Biochemist: The target is a DUF2507 domain-containing protein from Anoxybacillus: MSGYEQWKQTNISAFSDFLFRQELLPNLFGKETPFILYWAGKELARKYPLATLDDIVAFFEQAGWGNLSLLEEKKDQCDLQLDGSLVAMRFDFGGECTFQLEAGFLAQQFEQQKGYVTEAFEQQKRRAKTVLFTVKWDRKDES

The starting design is a 63-residue minibinder: GPTRRELRLRRHVRNGKEVANALLDSHPPPVVTAIIVQVGSWMGVPDADAERAVAEVLVERAQ

In silico complex, binder last:
Amino acid sequence: MSGYEQWKQTNISAFSDFLFRQELLPNLFGKETPFILYWAGKELARKYPLATLDDIVAFFEQAGWGNLSLLEEKKDQCDLQLDGSLVAMRFDFGGECTFQLEAGFLAQQFEQQKGYVTEAFEQQKRRAKTVLFTVKWDRKDES
Amino acid sequence: GPTRRELRLRRHVRNGKEVANALLDSHPPPVVTAIIVQVGSWMGVPDADAERAVAEVLVERAQ
Repeated sequence: MSGYEQWKQTNISAFSDFLFRQELLPNLFGKETPFILYWAGKELARKYPLATLDDIVAFFEQAGWGNLSLLEEKKDQCDLQLDGSLVAMRFDFGGECTFQLEAGFLAQQFEQQKGYVTEAFEQQKRRAKTVLFTVKWDRKDES
Repeated sequence: GPTRRELRLRRHVRNGKEVANALLDSHPPPVVTAIIVQVGSWMGVPDADAERAVAEVLVERAQ
């Protein structure tokens, strides 16, 4: 059994996630935190390549990132919604928060699955306590 | 002309310089270099290019 699987099956306090996301990383990187996290998310996806959208949804749950669902799939774009109790708690806490880690992860997973250069964008819907991810690839730009 | 991949790499080096410049307001150069090299590796920027990017920012700031 790999240590990686053991980690996925062990629960910890949401406070651990809060300390890293809302206290530590913003204090280390300041205004550059969203930019750095976007690229860090892409690197995570390279380390944990996933075969399908269903696998990505399962990963989000296992990582404590929230409930990810498909809203719409188009020729060169996919719209995904993120919600869940931890997402809601991040919005309820207030202040700035970023979902660029998740966006970068999604961009790279779609790029690996489809073979085209892909980027992802987040829109925070604070009243609804959800995030819209718009994942766009360029079918003229193979990766 | 340059490929799309080459243009993206040039953009990543430029973005790295902007980030380096911002971090140098609050971090010493060795710390900034370590961060920029690491972030650069995630963006596909060779370590030498990331190191040079930081060095160039330091020269620009010293004028």

Where do they meet?

Structural biologist: Mainly along a helical surface of the target, where hydrophobic Phe29, Phe35, Ile36 and Trp39 lie beside acidic Glu32. The binder covers it with its first two helices, while binder Arg4 and Arg8 reach the target's loop residues Asp138 and Asp141. These structures are modelled, so every effect on binding is a prediction rather than a measurement.

Biochemist: In the binder, His12 touches target Trp39, Asn15 target Phe35, Ala22 target Glu32, and Met43 both of those rings. Are His12→Leu, Asn15→Trp, Ala22→His and Met43→Val together likely to make it stickier?

Structural biologist: No, likely less sticky than the start. The mutant has no reliable placement on the target, so its contacts cannot tell us which substitution is responsible.

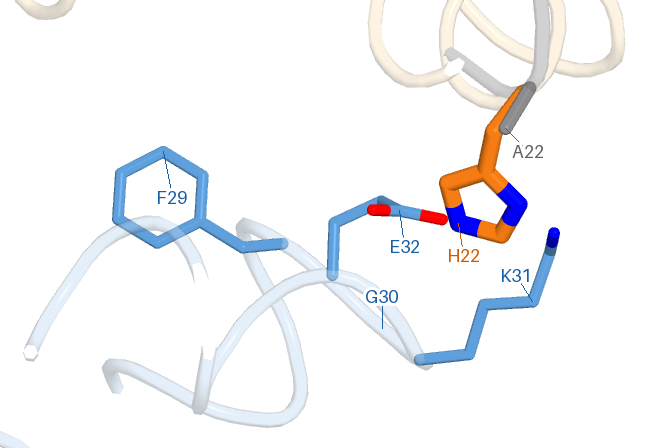
Binder Ala22→His is overlaid on the earlier pose near target Phe29 and Glu32, with the old side chain gray, the new one orange and target residues blue. Dashes in these pictures mark polar contacts in a single prediction; a bond that most other predictions lack is treated as absent in the text.

Biochemist: On the binder's second helix, Trp42 lies against target Trp39, Ala40 and Glu43, with a backbone hydrogen bond to Arg46. Binder Met43 meets target Phe35 and Trp39. With Trp42→Val and Met43→Leu, would the complex be more or less stable?

Structural biologist: Less stable, by prediction, with no dependable binding mode. Both replacements have less reach and may leave the target's aromatic patch poorly covered.

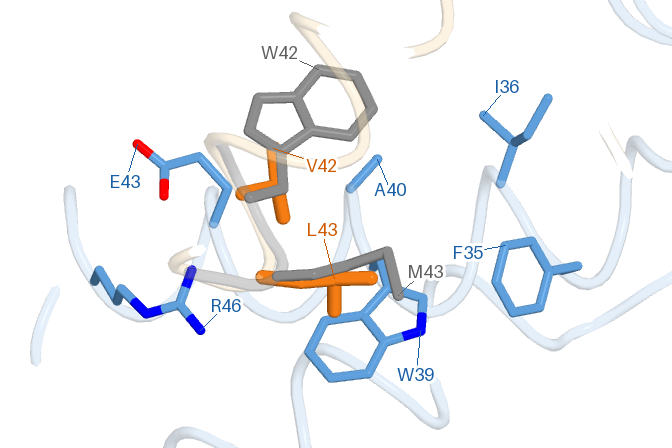
Binder Trp42→Val and Met43→Leu are overlaid on the earlier pose beside target Phe35, Trp39 and Glu43.

Biochemist: Binder Val19 rests on target Glu32 and Phe35, and His27, in a binder loop, hydrogen-bonds to the backbone of target Leu28. Do Val19→Asn and His27→Val improve on the best design so far?

Structural biologist: No, predicted binding declines, and the mutant's position is uncertain. Valine's side chain cannot make that hydrogen bond, and asparagine may suit the ring poorly, but the effects are not separated.

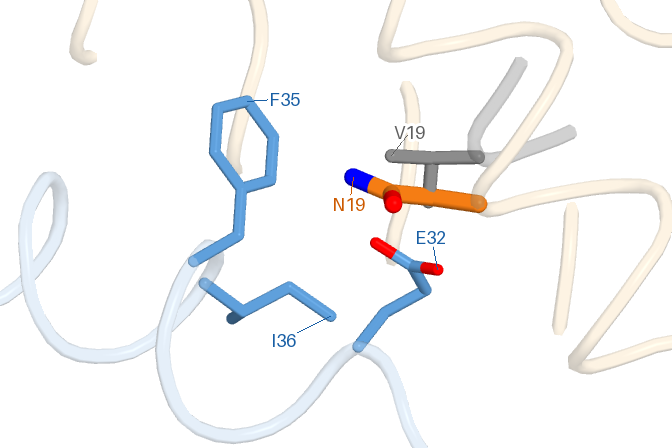
Binder Val19→Asn is shown with target Glu32, Phe35 and Ile36.

Biochemist: Binder Arg8 forms a salt bridge with target Asp141. Further along that helix, Asn15 and Ala22 touch target Phe35 and Glu32, and Leu23 grazes target Phe29. Do Arg8→Ala, Asn15→Gln, Ala22→Tyr and Leu23→Phe tighten or loosen the modelled complex?

Structural biologist: They loosen it, and no convincing arrangement emerges. The lost charge or crowding from two new rings could contribute.

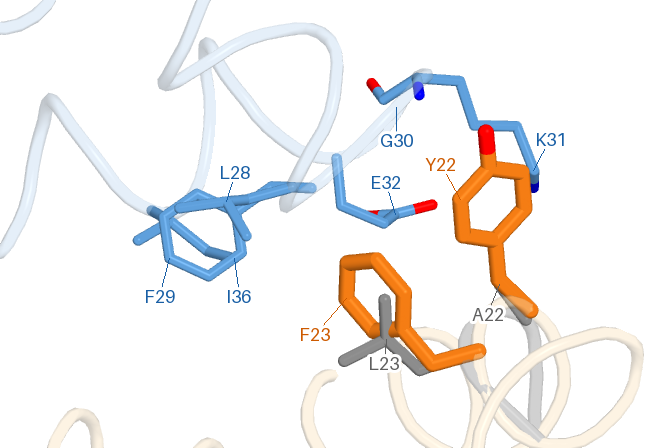
Binder Leu23→Phe and Ala22→Tyr are superimposed on the earlier pose near target Phe29 and Glu32.

Biochemist: Binder Ala22 sits against target Glu32, and binder Ile35 against target Phe29. Should Ala22→Tyr with Ile35→Leu be considered a gain-of-binding mutant?

Structural biologist: No, it is predicted to lose binding. Tyrosine may be too bulky here, though without a trustworthy structure, leucine's different branching remains a possible cause too.

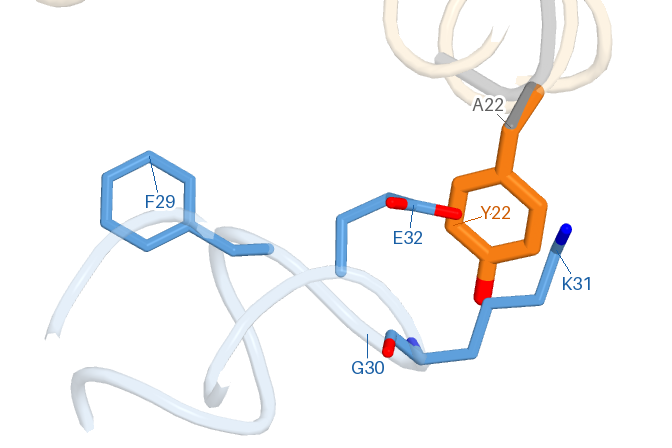
Binder Ala22→Tyr is laid onto the earlier pose beside target Phe29 through Glu32.

Biochemist: Arg8→Ile and Trp42→Asp replace the binder's partner for target Asp141 and its ring against target Trp39, Ala40 and Glu43. Is this mutant likely to be stickier?

Structural biologist: No, likely less sticky. Its contacts are unresolved, but it gives up a positive charge and a broad ring, and aspartate might repel target Glu43.

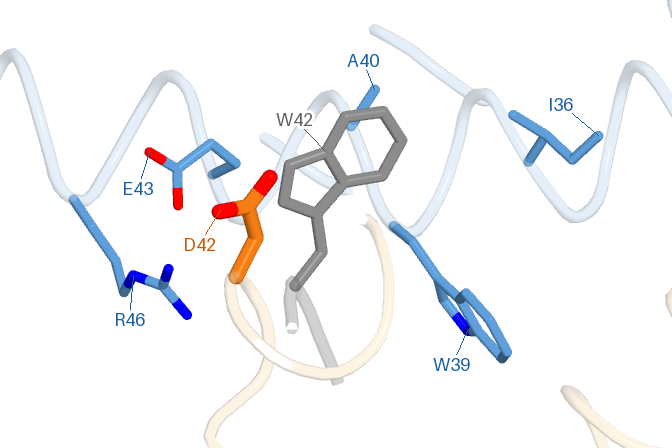
Binder Trp42→Asp appears with target Trp39, Ala40, Glu43 and Arg46.

Biochemist: Binder Arg8 pairs with target Asp141, and binder Val39 nestles against target Ile36. Would Arg8→Lys with Val39→Met make the complex more or less stable?

Structural biologist: Less stable in the prediction, so the start remains the best design so far. No clear docking emerges. Lysine keeps the charge with different geometry, and methionine may overfill valine's space.

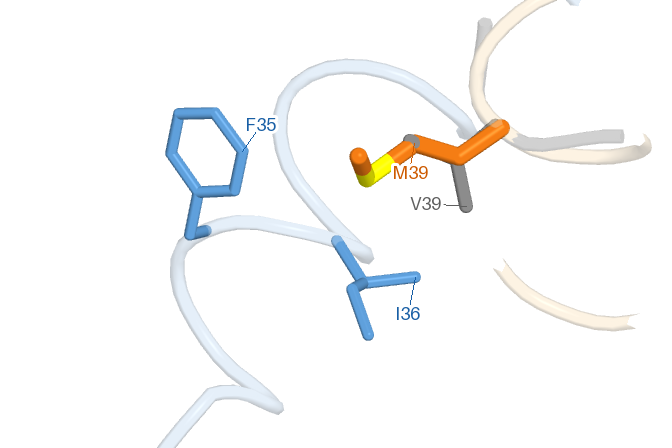
Binder Val39→Met is drawn beside target Phe35 and Ile36.

Biochemist: Binder Asn15 touches target Phe35, and binder Ala22 touches target Glu32. Compared with the best design so far, does Asn15→Arg with Ala22→Ser improve binding?

Structural biologist: Yes, predicted binding improves greatly, and both substitutions carry forward. Binder Arg15 keeps the ring contact and adds a salt bridge to target Glu32, while binder Ser22 stays against that glutamate and hydrogen-bonds to it. Giving the carboxylate polar partners probably explains the gain, though the credit belongs to the pair.

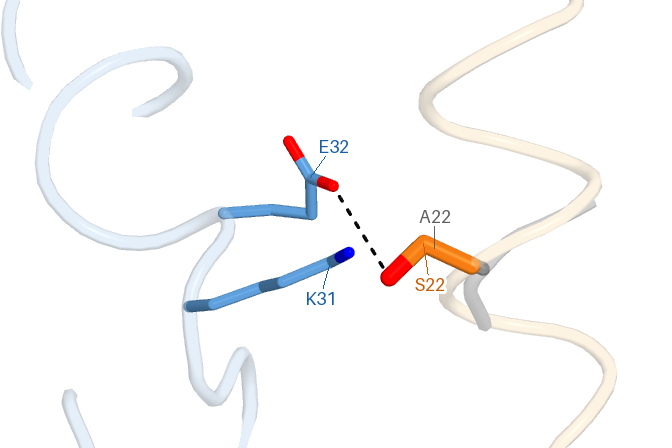
Binder Ala22→Ser is shown with target Lys31 and Glu32.

Biochemist: Gly16, in the binder's first helix, has no consistent contact with the target. Does Gly16→Leu tighten or loosen the modelled complex?

Structural biologist: It tightens it considerably, making this the best design so far. Leucine has no consistent target contact in this model either, so contacts do not explain the result. It favors a helix much more than glycine does, and may steady the segment carrying binder Arg15.

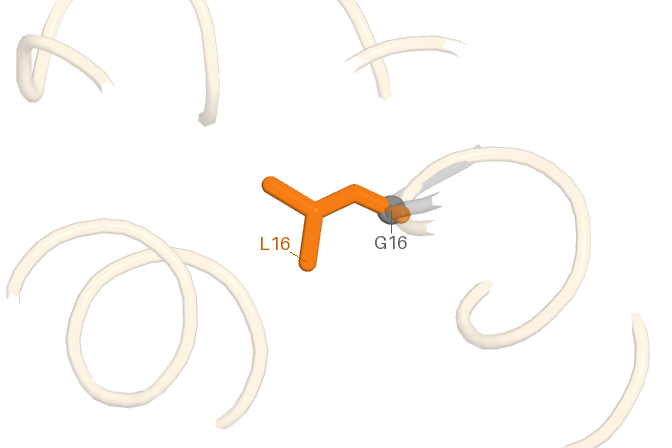
Binder Gly16→Leu is shown with no target residue close enough to draw.

Biochemist: Binder Met43 spans target Phe35 and Trp39. Does Met43→Val alone count as a gain-of-binding mutant?

Structural biologist: No, the predicted loss is large. Valine touches target Trp39 but misses Phe35. Binder Leu16 and Val39 now also meet target Trp39, without making up the difference. Methionine's length seems necessary to bridge both rings.

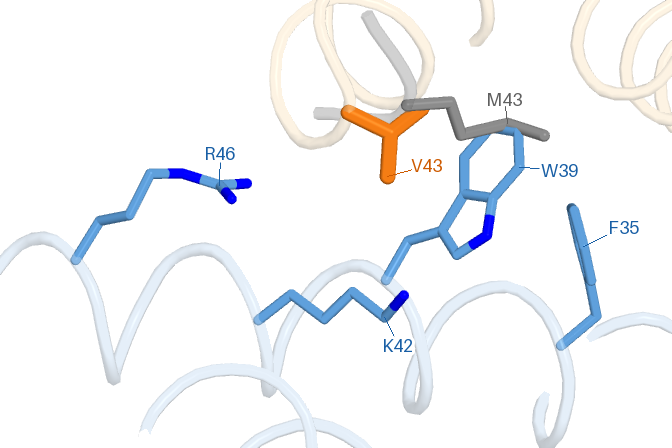
Binder Met43→Val appears with target Phe35, Trp39, Lys42 and Arg46.

Biochemist: Binder Arg8 has its salt bridge to target Asp141. Is Arg8→Asn likely to make the binder stickier?

Structural biologist: No, likely less sticky. The shorter, neutral asparagine makes no lasting target contact, which suggests that the charge pair is worth keeping.

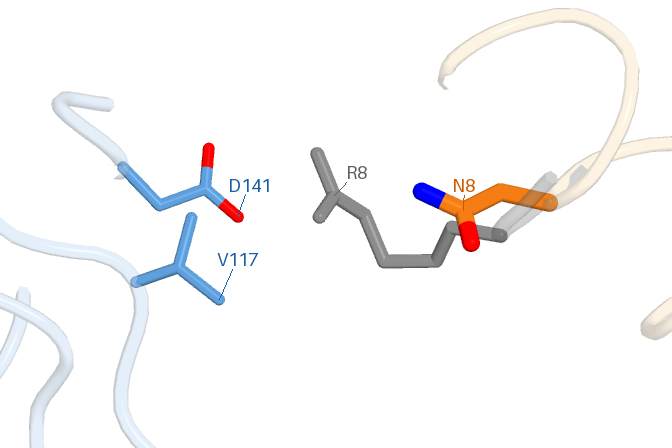
Binder Arg8→Asn is drawn with target Val117 and Asp141.

Biochemist: In the binder, Val13 has no regular target partner, Val19 touches target Glu32 and Phe35, and Ser22 and His27 hydrogen-bond to target Glu32 and Leu28, respectively. With Val13→Leu, Val19→Ile, Ser22→Ala and His27→Asn, would the complex be more or less stable?

Structural biologist: Much less stable, as computed. Binder Leu13 still lacks a partner, and Ile19 and Ala22 retain the packing, but both hydrogen bonds disappear. Their loss is a plausible cause, although the other substitutions may contribute.

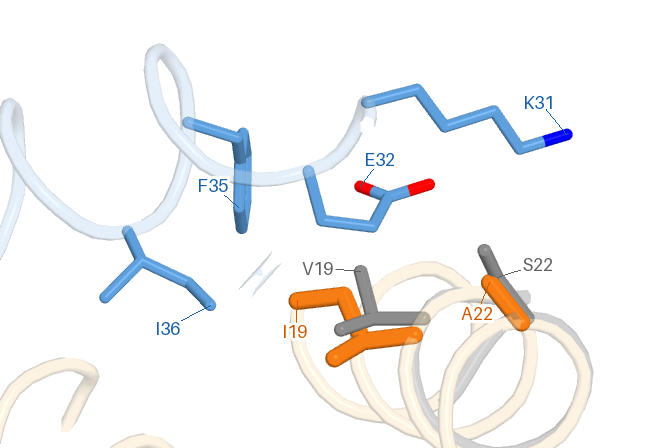
Binder Val19→Ile and Ser22→Ala are shown near target Glu32 and Phe35.

Biochemist: In the model of the best design so far, binder Arg15 leans on target Phe35, and binder Met43 on target Phe35 and Trp39. Does Arg15→Phe with Met43→Ser improve binding?

Structural biologist: No, predicted binding declines sharply, and the mutant cannot be placed with confidence. Serine is probably too small and polar to cover the rings, and phenylalanine cannot offer target Glu32 the salt bridge seen earlier.

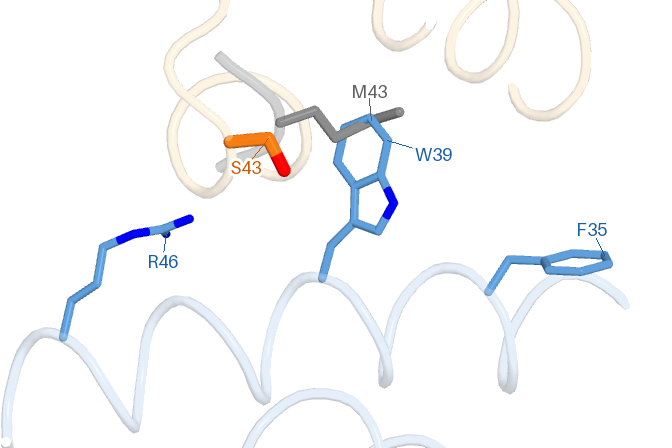
Binder Met43→Ser appears beside target Phe35, Trp39 and Arg46.

Biochemist: Binder Val19 lies against target Glu32 and Phe35. In the model, does Val19→Ile by itself tighten or loosen the complex?

Structural biologist: It loosens the modelled complex. Isoleucine touches the same residues, so the contacts give no explanation; perhaps the extra carbon fits poorly.

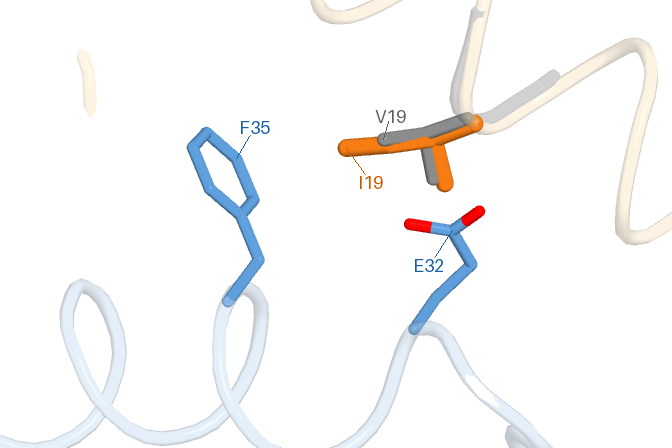
Binder Val19→Ile is drawn with target Glu32 and Phe35.

Biochemist: Arg8→Lys and Met43→Ile change the binder residues that meet target Asp141 and the target's Phe35 and Trp39 rings. Should this mutant be expected to gain binding?

Structural biologist: No, it is expected to lose a great deal, and its placement is unreliable. Isoleucine, branched near the backbone like valine, may lack methionine's reach, but lysine's share is unknown.

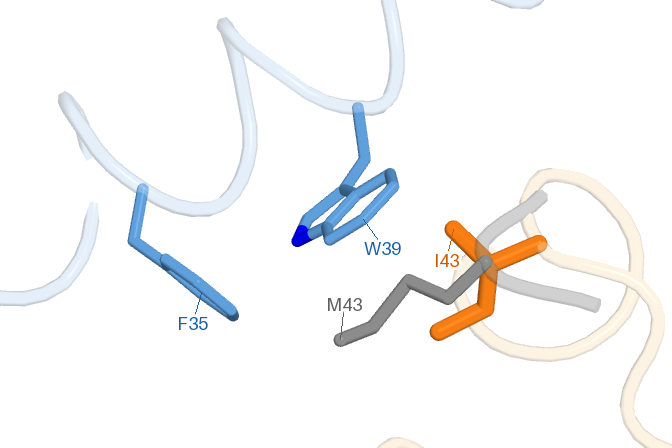
Binder Met43→Ile is shown beside target Phe35 and Trp39.

Biochemist: Leu7, early in the binder's first helix, makes no persistent target contact. Is Leu7→Ala likely to make the binder stickier?

Structural biologist: No, likely about unchanged, so leucine stays. Alanine does not engage the target either, suggesting that this side chain matters little to the interface.

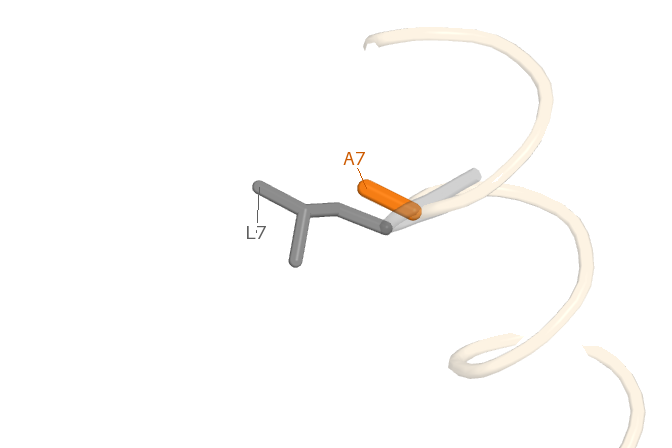
Binder Leu7→Ala appears with no target residue near enough to include.

Biochemist: Binder Val19 contacts target Glu32 and Phe35, whereas Lys17 and Ser26 in the binder's first helix and Glu51 in its third have no steady target partners. Would Lys17→Arg, Val19→Thr, Ser26→Arg and Glu51→Arg make the complex more or less stable?

Structural biologist: More stable, by prediction, and all four are kept. Binder Thr19, similar in shape to valine, preserves the packing and adds a hydrogen bond to target Glu32. Binder Arg26 hydrogen-bonds to the backbone of target Pro26 and Asn27 and rests on Gly30. Elsewhere, binder Arg4 and Leu23 pick up target Lys140 and Glu32, respectively. Binder Arg17 and Arg51 remain unengaged, so the new hydrogen bonds seem the likeliest reason, though no substitution is isolated.

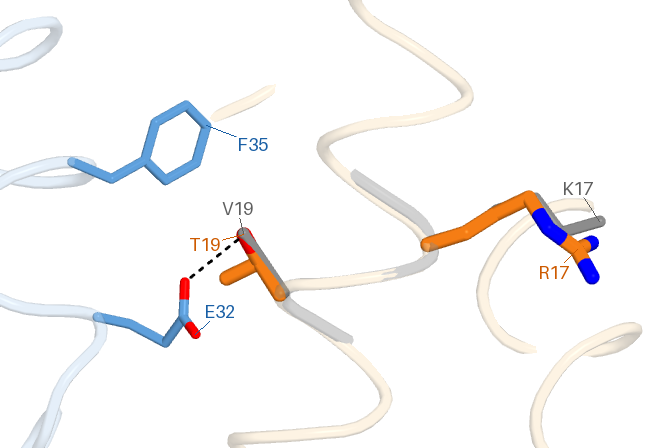
Binder Val19→Thr and Lys17→Arg are shown with target Glu32 and Phe35.

Biochemist: Which design is best overall?

Structural biologist: That last mutant, which is predicted to bind far better than the start, with a confidently modelled interface. It carries Asn15→Arg, Gly16→Leu, Lys17→Arg, Val19→Thr, Ala22→Ser, Ser26→Arg and Glu51→Arg: GPTRRELRLRRHVRRLRETANSLLDRHPPPVVTAIIVQVGSWMGVPDADARRAVAEVLVERAQ

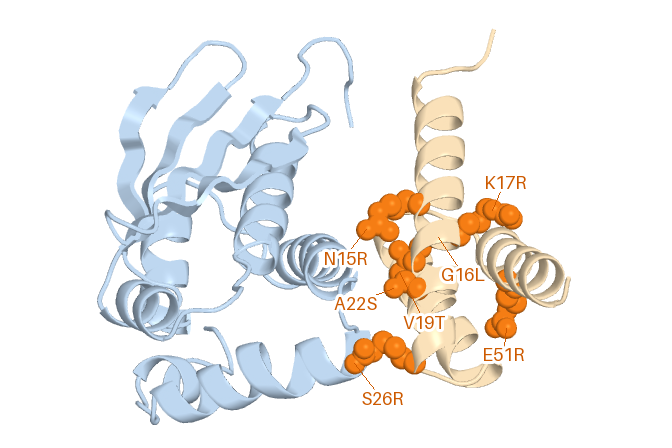
The whole final complex has the target in pale blue and the binder in pale orange, with side chains that differ from the start as orange spheres.

Biochemist: So what does this target want from a binder?

Structural biologist: The predictions favor a covered hydrophobic patch with polar partners around it. On the binder's second helix, long, flexible Met43 spans target Phe35 and Trp39, broad Trp42 also covers target Trp39, and aliphatic Ile35 and Val39 meet target Phe29 and Ile36. On the first helix, they favor positive Arg15 and the small hydroxyl side chains Thr19 and Ser22 around target Glu32. They also prefer helix-forming leucine to glycine at binder position 16, where it touches target Phe35 in the final model. At the edges, binder Arg8 pairs with target Asp141, while binder Arg26 and His27 hydrogen-bond to the target's backbone.

Single substitutions in the binder argue against valine at 43, asparagine at 8 and isoleucine at 19. The predictions also disfavor rings at binder position 22 and replacing Trp42 or His27, though that evidence comes only from combined substitutions.